# Building a Nanobody Interface on DNA-Binding Protein HU-beta

The target is the bacterial DNA-binding protein HU-beta.

Target sequence: MNKAELIEAIADAANLTKADAGRALDAVIDAITDALKKGDTVSLVGFGSFAVKERAERQGRNPQTGDSITIKAAKIPSFKCGKALKDAVN

Starting binder, a nanobody (VHH) numbered sequentially from its first residue: QVQLQESGGGLVQAGGSLRLSCAASGSDSIIFAMGWYRQAPGKEREFVAGISLLGITDYADSVKGRFTISRDNAKNTVYLQMNSLKPEDTAVYYCAVAEHYYFGLPLSDEDEYDYWGQGTQVTVSS

Structure prediction before any mutation:
Amino acid sequence: MNKAELIEAIADAANLTKADAGRALDAVIDAITDALKKGDTVSLVGFGSFAVKERAERQGRNPQTGDSITIKAAKIPSFKCGKALKDAVN
Amino acid sequence: QVQLQESGGGLVQAGGSLRLSCAASGSDSIIFAMGWYRQAPGKEREFVAGISLLGITDYADSVKGRFTISRDNAKNTVYLQMNSLKPEDTAVYYCAVAEHYYFGLPLSDEDEYDYWGQGTQVTVSS
């Protein structure tokens, strides 16, 4: 399922036009992105949560060769699956 | 909170085989990634093998062709089949699992994993 197909599913389920469903989906993506930029978590009860893990610069190893490397600092976005979603797909 | 229980370690002669297991309990979420690391005395912990939820695997060069990682998603259990063991494989083996999917991290990155086991000793005698 791609973005266009998801928009059609939203439009059908929520009785929206495709244009309105598309704007709503874009707004969801933007709101999650903006929250994560601020270091906030987005929790959707029954579905899951989006968060950011901060990684400081450190020394590490190339996992294939074992050679020493510098692991750069980064902010790593993540998703944790909620119990209801896990149960629904199993 | 996820709890990890490793098993299957022990003493084996060079050329022998062992099968490690690690069961994850206490998760209400999906375990997105599972992996094995090892640490020999006086050395830093190193990646051995990782496996994604969909069964994509990755291996350190030193174990390719000898070790096979697998997982049972129904049991939240990861396995490491270790064949053709060498004295240099002697280490404490740690399982690691992730309840978060980290966008952009490979299976071999330690930051891919959220929880670490206490370790099981593998000793390969010559």
């Amino acid at each position: 399922m791609n973005k266009a197909e998801l928009i059609e599913a939203i439009a059908d389920a929520a009785n929206l036009t495709k244009a309105d469903a598309g704007r709503a989906l874009d707004a969801v993506i933007d709101a999650i992105t903006d929250a994560l930029k601020k270091g906030d978590t987005v929790s959707l009860v029954g579905f899951g949560s989006f968060a950011v893990k901060e990684r400081a610069e450190r020394q590490g190893r190339n996992p294939q060769t074992g050679d020493s490397i510098t692991i750069k600092a980064a902010k790593i976005p993540s998703f944790k699956c909620g119990k209801a979603l896990k149960d629904a797909v199993n | 909170q996820v709890q990890l229980q490793e098993s299957g370690g022990g003493l084996v002669q060079a050329g022998g085989s062992l099968r490690l297991s690690c069961a994850a309990s206490g998760s209400d979420s999906i375990i997105f990634a599972m992996g094995w690391y090892r640490q020999a005395p006086g050395k830093e912990r190193e990646f051995v093998a990782g496996i994604s939820l969909l069964g994509i695997t990755d291996y350190a060069d030193s174990v390719k062709g000898r070790f096979t990682i697998s997982r049972d998603n129904a049991k939240n259990t990861v396995y490491l089949q270790m064949n053709s063991l060498k004295p240099e494989d002697t280490a404490v083996y740690y399982c690691a699992v992730a309840e978060h999917y980290y966008f952009g991290l490979p299976l071999s990155d330690e930051d891919e994993y959220d929880y670490w086991g206490q370790g099981t000793q593998v000793t390969v005698s010559s």

Both the structures and the binding outcomes below are computed; they reflect predicted interface quality, and no experiment stands behind them.

## CDR1 and the start of CDR3

The first mutant combines S27N and S29H in CDR1 with L105Y in CDR3. It is predicted to bind far more weakly than the starting design, which remains the reference. In that reference, binder S29 sits against the target's K80, its side chain hydrogen-bonds to the backbone of C81, and its own backbone hydrogen-bonds to K86. Binder S27 only grazes K86, while L105 rests on the target's I76. The mutant has no reliably predicted placement, so its new contacts cannot be read. Histidine is much bulkier than serine and may crowd this spot, but the three edits are not separated.

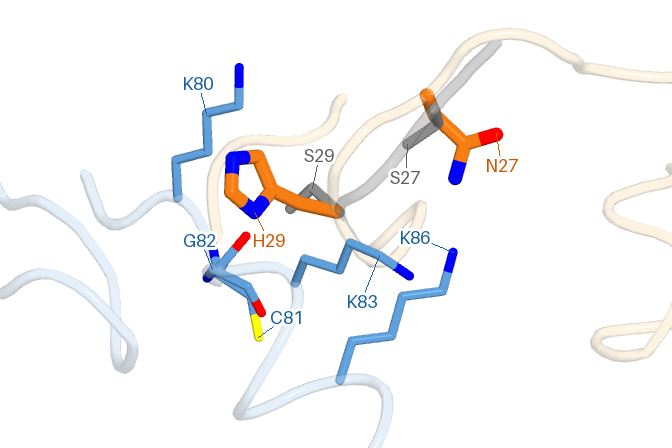
Close-up of S29H and S27N laid onto the earlier design's pose, with old side chains gray, new ones orange, and target residues K80, C81, G82, K83 and K86 blue. Here and below, any dashes link polar atoms that lie close in one sampled model; only those that persist from model to model count as bonds in the text.

The second mutant carries H100D and S108T, both in CDR3. It underperforms the reference in silico by a wide margin, and the starting design is kept. Binder H100 lies against the target's S78 and K80, whereas S108 has no steady partner. Again the prediction settles on no dependable pose. Aspartate's charge could in principle suit K80, so charge alone does not account for the result; the loss of histidine's larger surface is one possible reason.

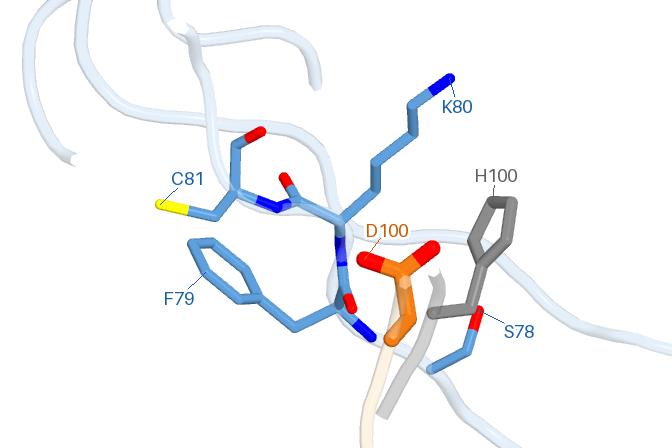
Close-up of H100D laid onto the earlier design's pose, with target residues S78, F79, K80 and C81.

## The acidic stretch and the aromatic residues of CDR3

The next mutant pairs S108T with E112I, again in CDR3. Its predicted affinity increases, and it becomes the new reference. Binder T108 now rests against the target's P63, where S108 had no steady contact; threonine's extra methyl group plausibly helps. I112, like E112 before it, has no steady contact. Elsewhere, binder E44 and E110 gain salt bridges with the target's R61 and R58, while F32 loses its packing on C81 and D111 its packing on R55. Since S108T is also in the previous mutant, H100D becomes the likelier source of that failure, though the backgrounds are not otherwise tested.

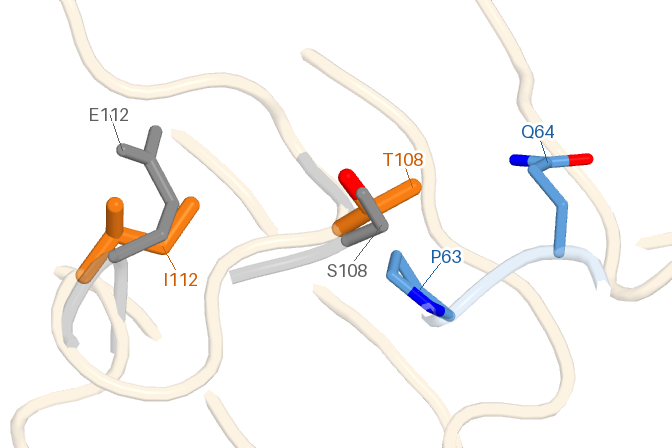
Close-up of S108T and E112I, with target residues P63 and Q64.

Two neighboring CDR3 positions change in the following mutant: Y102W and L105Y. The predicted effect is strongly negative, so the reference stands. Binder Y102 packs against the target's K53, I76 and S78, and L105 adds a second contact to I76. Neither replacement can be placed with confidence. Both edits enlarge a side chain near I76, so crowding is a reasonable inference. L105Y now appears in two failing mutants, but never alone.

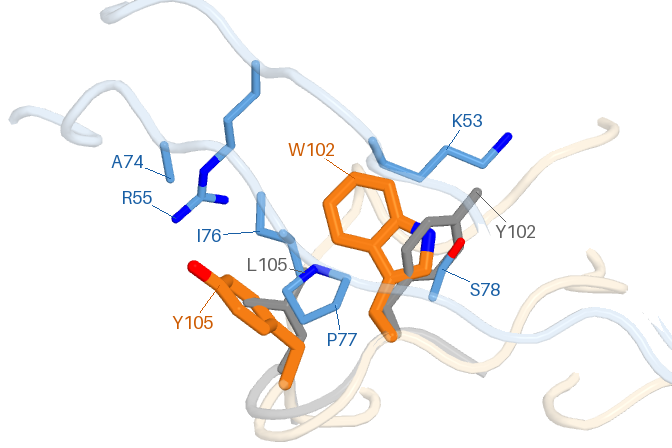
Close-up of Y102W and L105Y, with target residues K53, R55, A74, I76, P77 and S78.

Now take Y59M in CDR2 together with D109N and D111N in CDR3. This mutant is predicted to bind far more weakly, and the reference is unchanged. Binder D109 forms a salt bridge with the target's R55; D111 forms salt bridges with R55 and R58, and its backbone hydrogen-bonds to K53. Y59 merely brushes Q64. No trustworthy pose remains. Asparagine is close to aspartate in size but carries no charge, so losing the attraction to the arginines is a likely contributor. Y59M clouds the comparison.

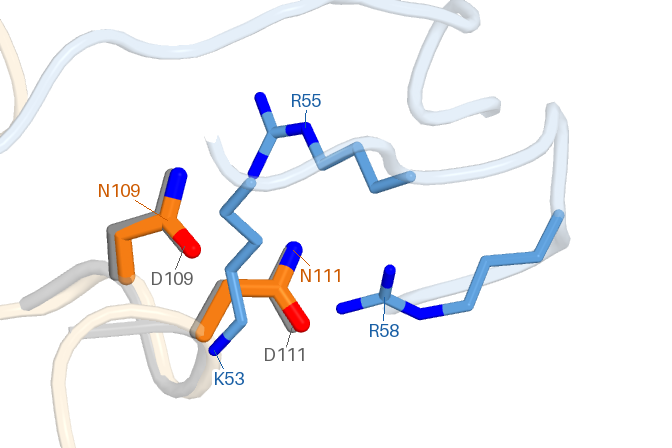
Close-up of D111N and D109N laid onto the earlier design's pose, with target residues K53, R55 and R58.

## CDR1 serine and the center of CDR3

The next mutant has S29T in CDR1 and Y101E in CDR3. It underperforms in silico, plainly but not drastically, and the reference is retained. Binder T29 preserves every listed contact of S29: the packing on the target's K80 and the hydrogen bonds involving C81 and K86. E101 likewise keeps the backbone-to-backbone hydrogen bond that Y101 makes with F79. The contacts therefore do not explain the decline, nor do they show which edit causes it.

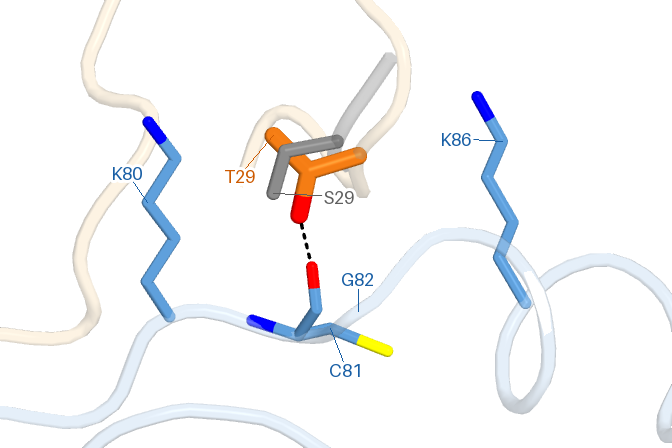
Close-up of S29T, with target residues K80, C81, G82 and K86.

Three edits come next: I30F and F32Y in CDR1, and Y102R in CDR3. The mutant is predicted to bind more tightly and becomes the reference. Binder F30 keeps I30's packing on the target's C81 and K86. Y32 gains a side-chain hydrogen bond to the backbone of C81, where F32 made only slight contact with F79 and C81. R102 is a mixed exchange: it hydrogen-bonds to S78 and still packs on K53 and S78, but it loses I76 and sits near K53 with the same charge. D111 also packs on K53 and R55. The polar group that tyrosine adds at position 32 may help, but the gain belongs to the set.

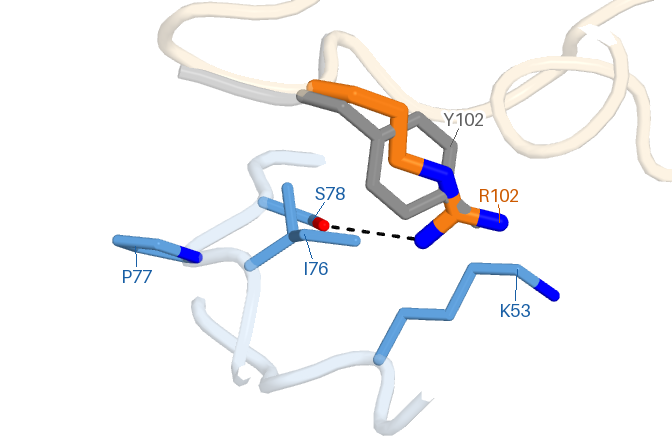
Close-up of Y102R, with target residues K53, I76, P77 and S78.

The following mutant contains I56E in CDR2, with A98S and R102Y in CDR3. Predicted affinity increases again, and this mutant becomes the reference. Binder Y102 regains its contact with the target's I76 while keeping K53 and S78; the hydrogen bond that R102 made to S78 disappears. Removing a positive charge beside K53 is a plausible benefit. E56 and S98, like the residues they replace, have no steady target contact. Meanwhile, D114 gains a salt bridge with K53, and D111 exchanges its packing on K53 for a backbone hydrogen bond to it. The three edits share the credit.

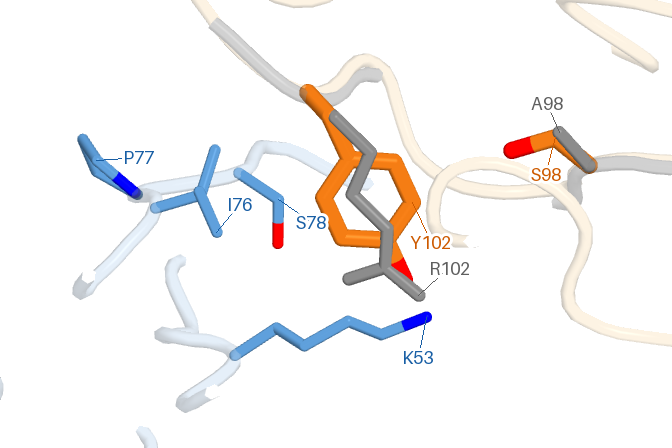
Close-up of R102Y and A98S, with target residues K53, I76, P77 and S78.

## CDR1 against C81 and K86, and CDR3 against F79

S29D and F30N in CDR1 now join T108I in CDR3. The mutant falls far below the reference in silico, and the reference stays in place. Binder S29 holds its contacts with the target's K80, C81 and K86, F30 packs on C81 and K86, and T108 touches P63. None of these contacts can be confirmed in the mutant, which lacks a credible pose. Replacing phenylalanine with smaller, polar asparagine probably sacrifices nonpolar surface, but the other edits may also contribute.

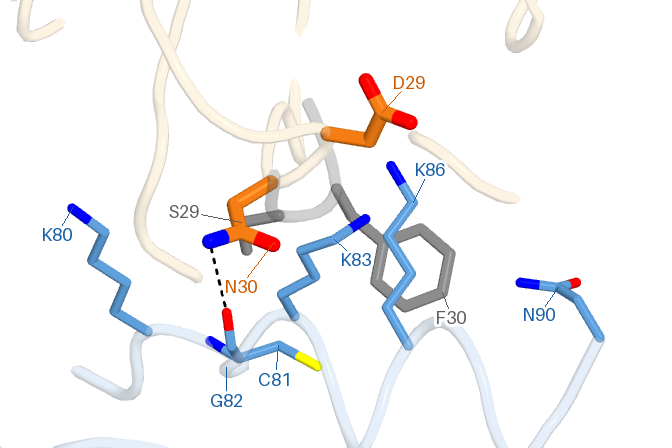
Close-up of F30N and S29D, with target residues K80, C81, G82, K83, K86 and N90.

The next mutant introduces S29W in CDR1 and H100W and T108K in CDR3. Its predicted affinity decreases sharply; the reference does not change. The original binder residues touch the target's K80, C81 and K86 from position 29, S78 and K80 from position 100, and P63 from position 108. The mutant cannot be docked convincingly. Two tryptophans are large additions around K80, so crowding is a fair inference, though T108K remains a confounding change.

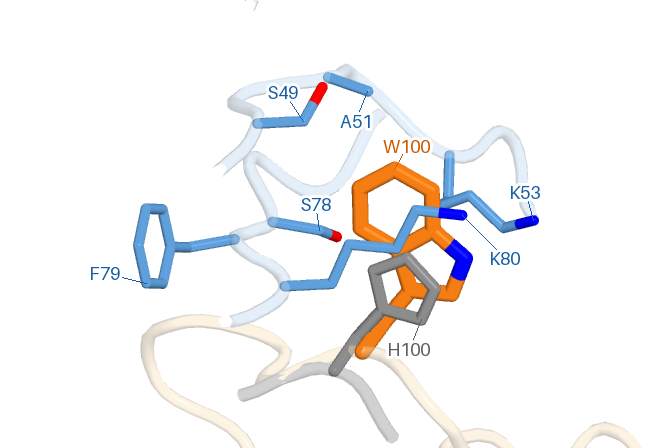
Close-up of H100W, with target residues S49, A51, K53, S78, F79 and K80.

Consider S29G in CDR1 with F103M in CDR3. The predicted effect is strongly negative, and the reference is kept. Here the interface can still be read. Binder G29 retains its backbone hydrogen bond to the target's K86 but loses the packing on K80 and the side-chain hydrogen bond to C81's backbone. M103 keeps the backbone pairing and packing with P77 but loses F103's contacts with S78 and F79. Glycine has no side chain to replace serine's, and methionine has no aromatic ring; either loss could matter.

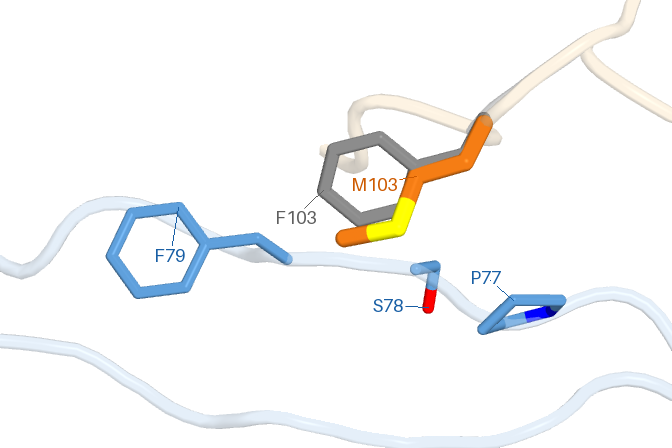
Close-up of F103M, with target residues P77, S78 and F79.

Another CDR3 mutant combines Y101K, Y102F and D109G. It is predicted to bind far more weakly, leaving the reference as it was. Binder Y101 pairs backbone to backbone with the target's F79, Y102 packs on K53, I76 and S78, and D109 forms a salt bridge with R55. With no firm pose, the fate of these contacts is unknown. Glycine cannot supply aspartate's negative charge opposite R55, a likely cost, but its share is not isolated.

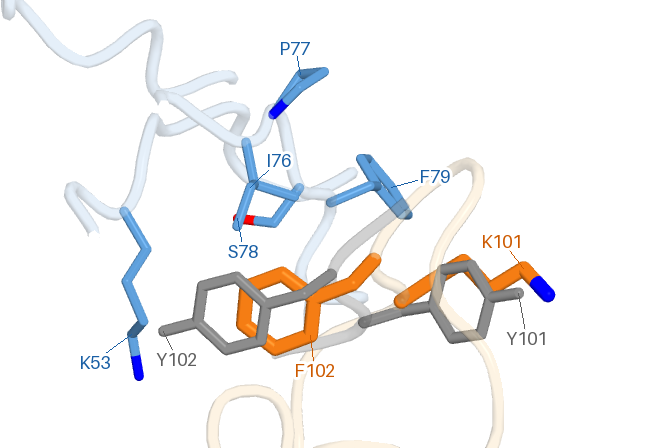
Close-up of Y102F and Y101K, with target residues K53, I76, P77, S78 and F79.

## Charge at the edge and aromatic packing in the middle

The next mutant has D28K in CDR1, Y59R in CDR2 and Y101W in CDR3. It underperforms the reference in silico, a plain loss, and is not carried forward. Its listed contacts are unchanged: binder position 28 packs on the target's K83, position 59 grazes Q64, and position 101 pairs with F79 through the backbone. One possible reason is charge, since D28K places a lysine against K83 where an aspartate had been.

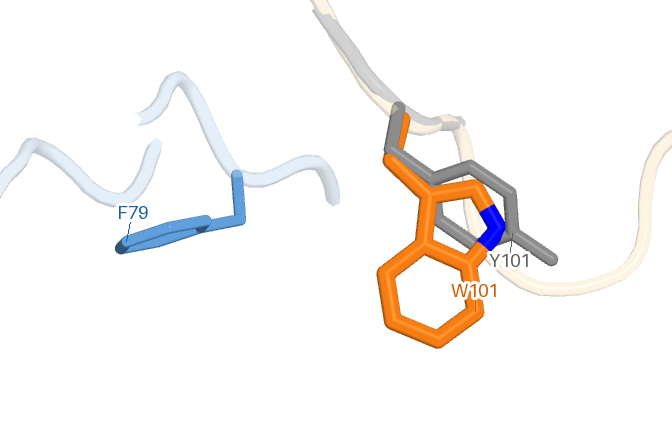
Close-up of Y101W, with target residue F79.

F103Y and T108A, both in CDR3, form the next mutant. Its predicted affinity decreases, and the reference holds. Binder Y103 keeps the backbone pairing with the target's P77 but loses F103's packing on P77, S78 and F79. A108 still packs on P63. Away from the edits, D114 loses its salt bridge with K53. Tyrosine's added polar group may suit this packing site less well than phenylalanine's nonpolar ring.

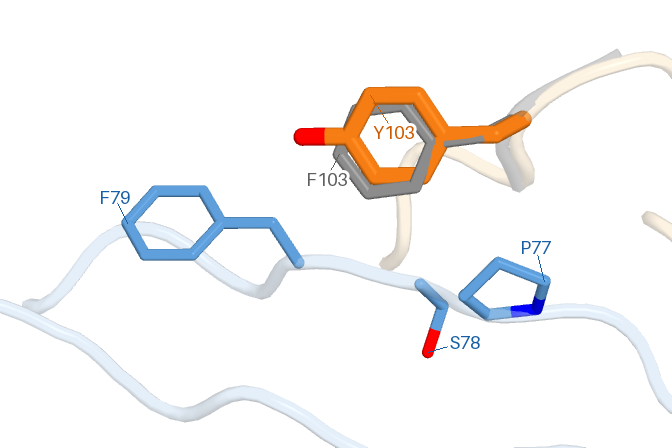
Close-up of F103Y, with target residues P77, S78 and F79.

The following mutant brings S29V in CDR1 and D109H in CDR3. It is predicted to bind far more weakly, so the reference remains. At stake are binder S29's contacts with the target's K80, C81 and K86, and D109's salt bridge with R55. The prediction offers no secure pose. Valine's side chain cannot hydrogen-bond to C81's backbone, and histidine lacks aspartate's negative charge; both are plausible costs.

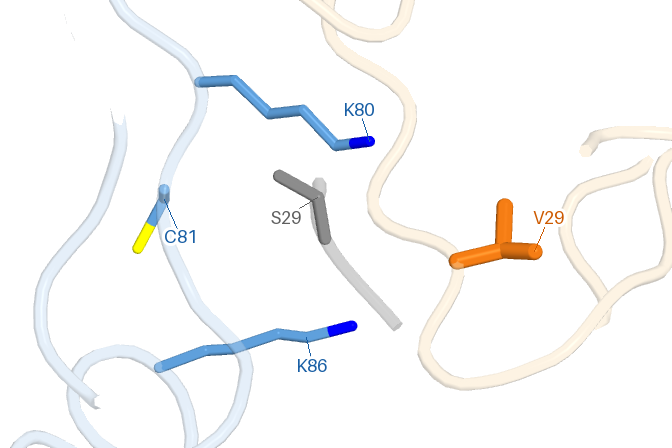
Close-up of S29V laid onto the earlier design's pose, with target residues K80, C81 and K86.

Y101R, F103I and D114F alter three CDR3 positions. The predicted effect is strongly negative, and the reference is unchanged. Binder Y101 pairs with the target's F79, F103 pairs with P77 and packs on P77, S78 and F79, and D114 forms a salt bridge with K53. The mutant gives no usable pose. Losing the acid opposite K53 is one likely cost; losing the aromatic ring at 103 is another candidate.

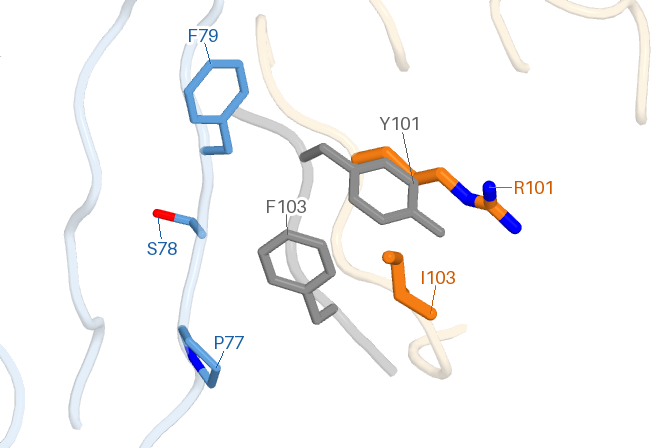
Close-up of F103I and Y101R laid onto the earlier design's pose, with target residues P77, S78 and F79.

## Polar groups on the aromatic residues, and charge at K80

The next mutant joins F30Y in CDR1, Y59I in CDR2 and Y102F in CDR3. It falls far below the reference in silico, and the reference stays. Yet binder Y30 keeps its packing on the target's C81 and K86 and gains a hydrogen bond to N90. F102 keeps all of Y102's packing, and I59 still only grazes Q64. E110 gains a salt bridge with R58 while D114 loses the one with K53. These contacts do not adequately explain so large a drop.

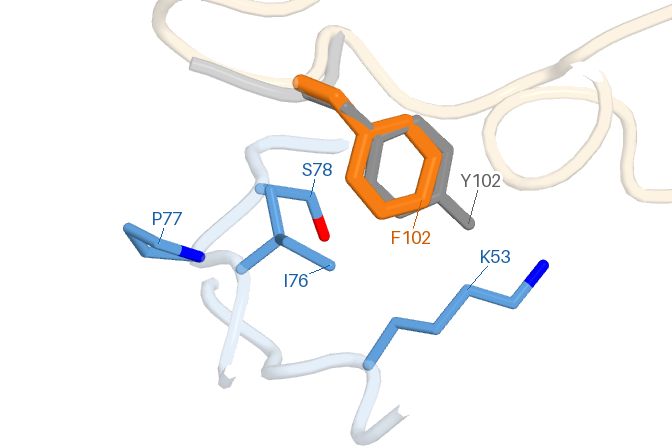
Close-up of Y102F, with target residues K53, I76, P77 and S78.

F30P in CDR1 is combined with E99K and Y101M in CDR3. The mutant is predicted to bind far more weakly and does not replace the reference. Binder F30 packs on the target's C81 and K86, E99 forms a salt bridge with K80, and Y101 pairs with F79. No believable pose survives. E99K turns an attraction to K80 into a likely repulsion, the clearest chemical liability here, although the other edits may add to it.

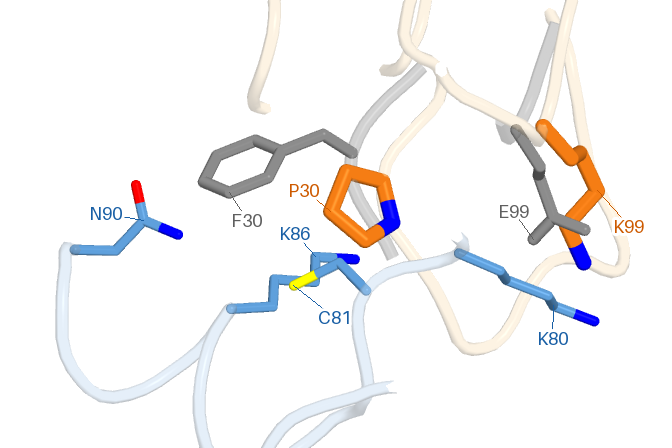
Close-up of F30P and E99K, with target residues K80, C81, K86 and N90.

## The overall best design

The best design is the mutant that introduced I56E, A98S and R102Y. Relative to the start it carries I30F, F32Y, I56E, A98S, S108T and E112I, with Y102 restored. It is predicted to bind far more tightly than the starting design, through an interface predicted with moderate confidence.

Final binder sequence: QVQLQESGGGLVQAGGSLRLSCAASGSDSFIYAMGWYRQAPGKEREFVAGISLLGETDYADSVKGRFTISRDNAKNTVYLQMNSLKPEDTAVYYCAVSEHYYFGLPLTDEDIYDYWGQGTQVTVSS

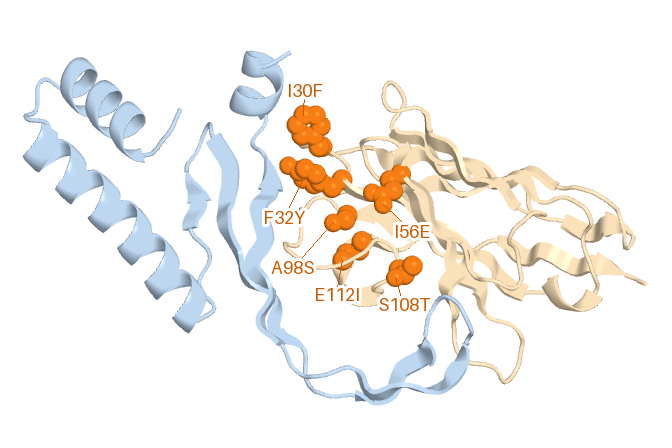
The whole final complex, with the target pale blue, the binder pale orange, and side chains that differ from the start shown as orange spheres.

## What this target wants from a binder

The predictions favor acids opposite the target's basic residues: binder E99 at K80, D109 at R55, D111 at R55 and R58, and D114 at K53. Avoid neutralizing or reversing these charges. Every such edit sits in a failing mutant, though always with company.

In the middle of CDR3, they favor phenylalanine at 103, packed on P77, S78 and F79; methionine, tyrosine and isoleucine all appear in losing mutants. Tyrosine at 102 and leucine at 105 suit the surface around I76. Arginine at 102 is tolerated in one improved mutant, and phenylalanine there keeps the packing, so its cost is unresolved. Keep histidine at 100 and tyrosine at 101, although the contacts do not show why tyrosine matters.

In CDR1, a small side chain that can hydrogen-bond, serine at 29, remains the safest choice by K80 and C81. Threonine preserves its contacts, but its mutant still loses. Phenylalanine at 30 and tyrosine at 32 belong to the best design, as does threonine at 108 beside P63. The evidence at 59 is too entangled for a firm rule.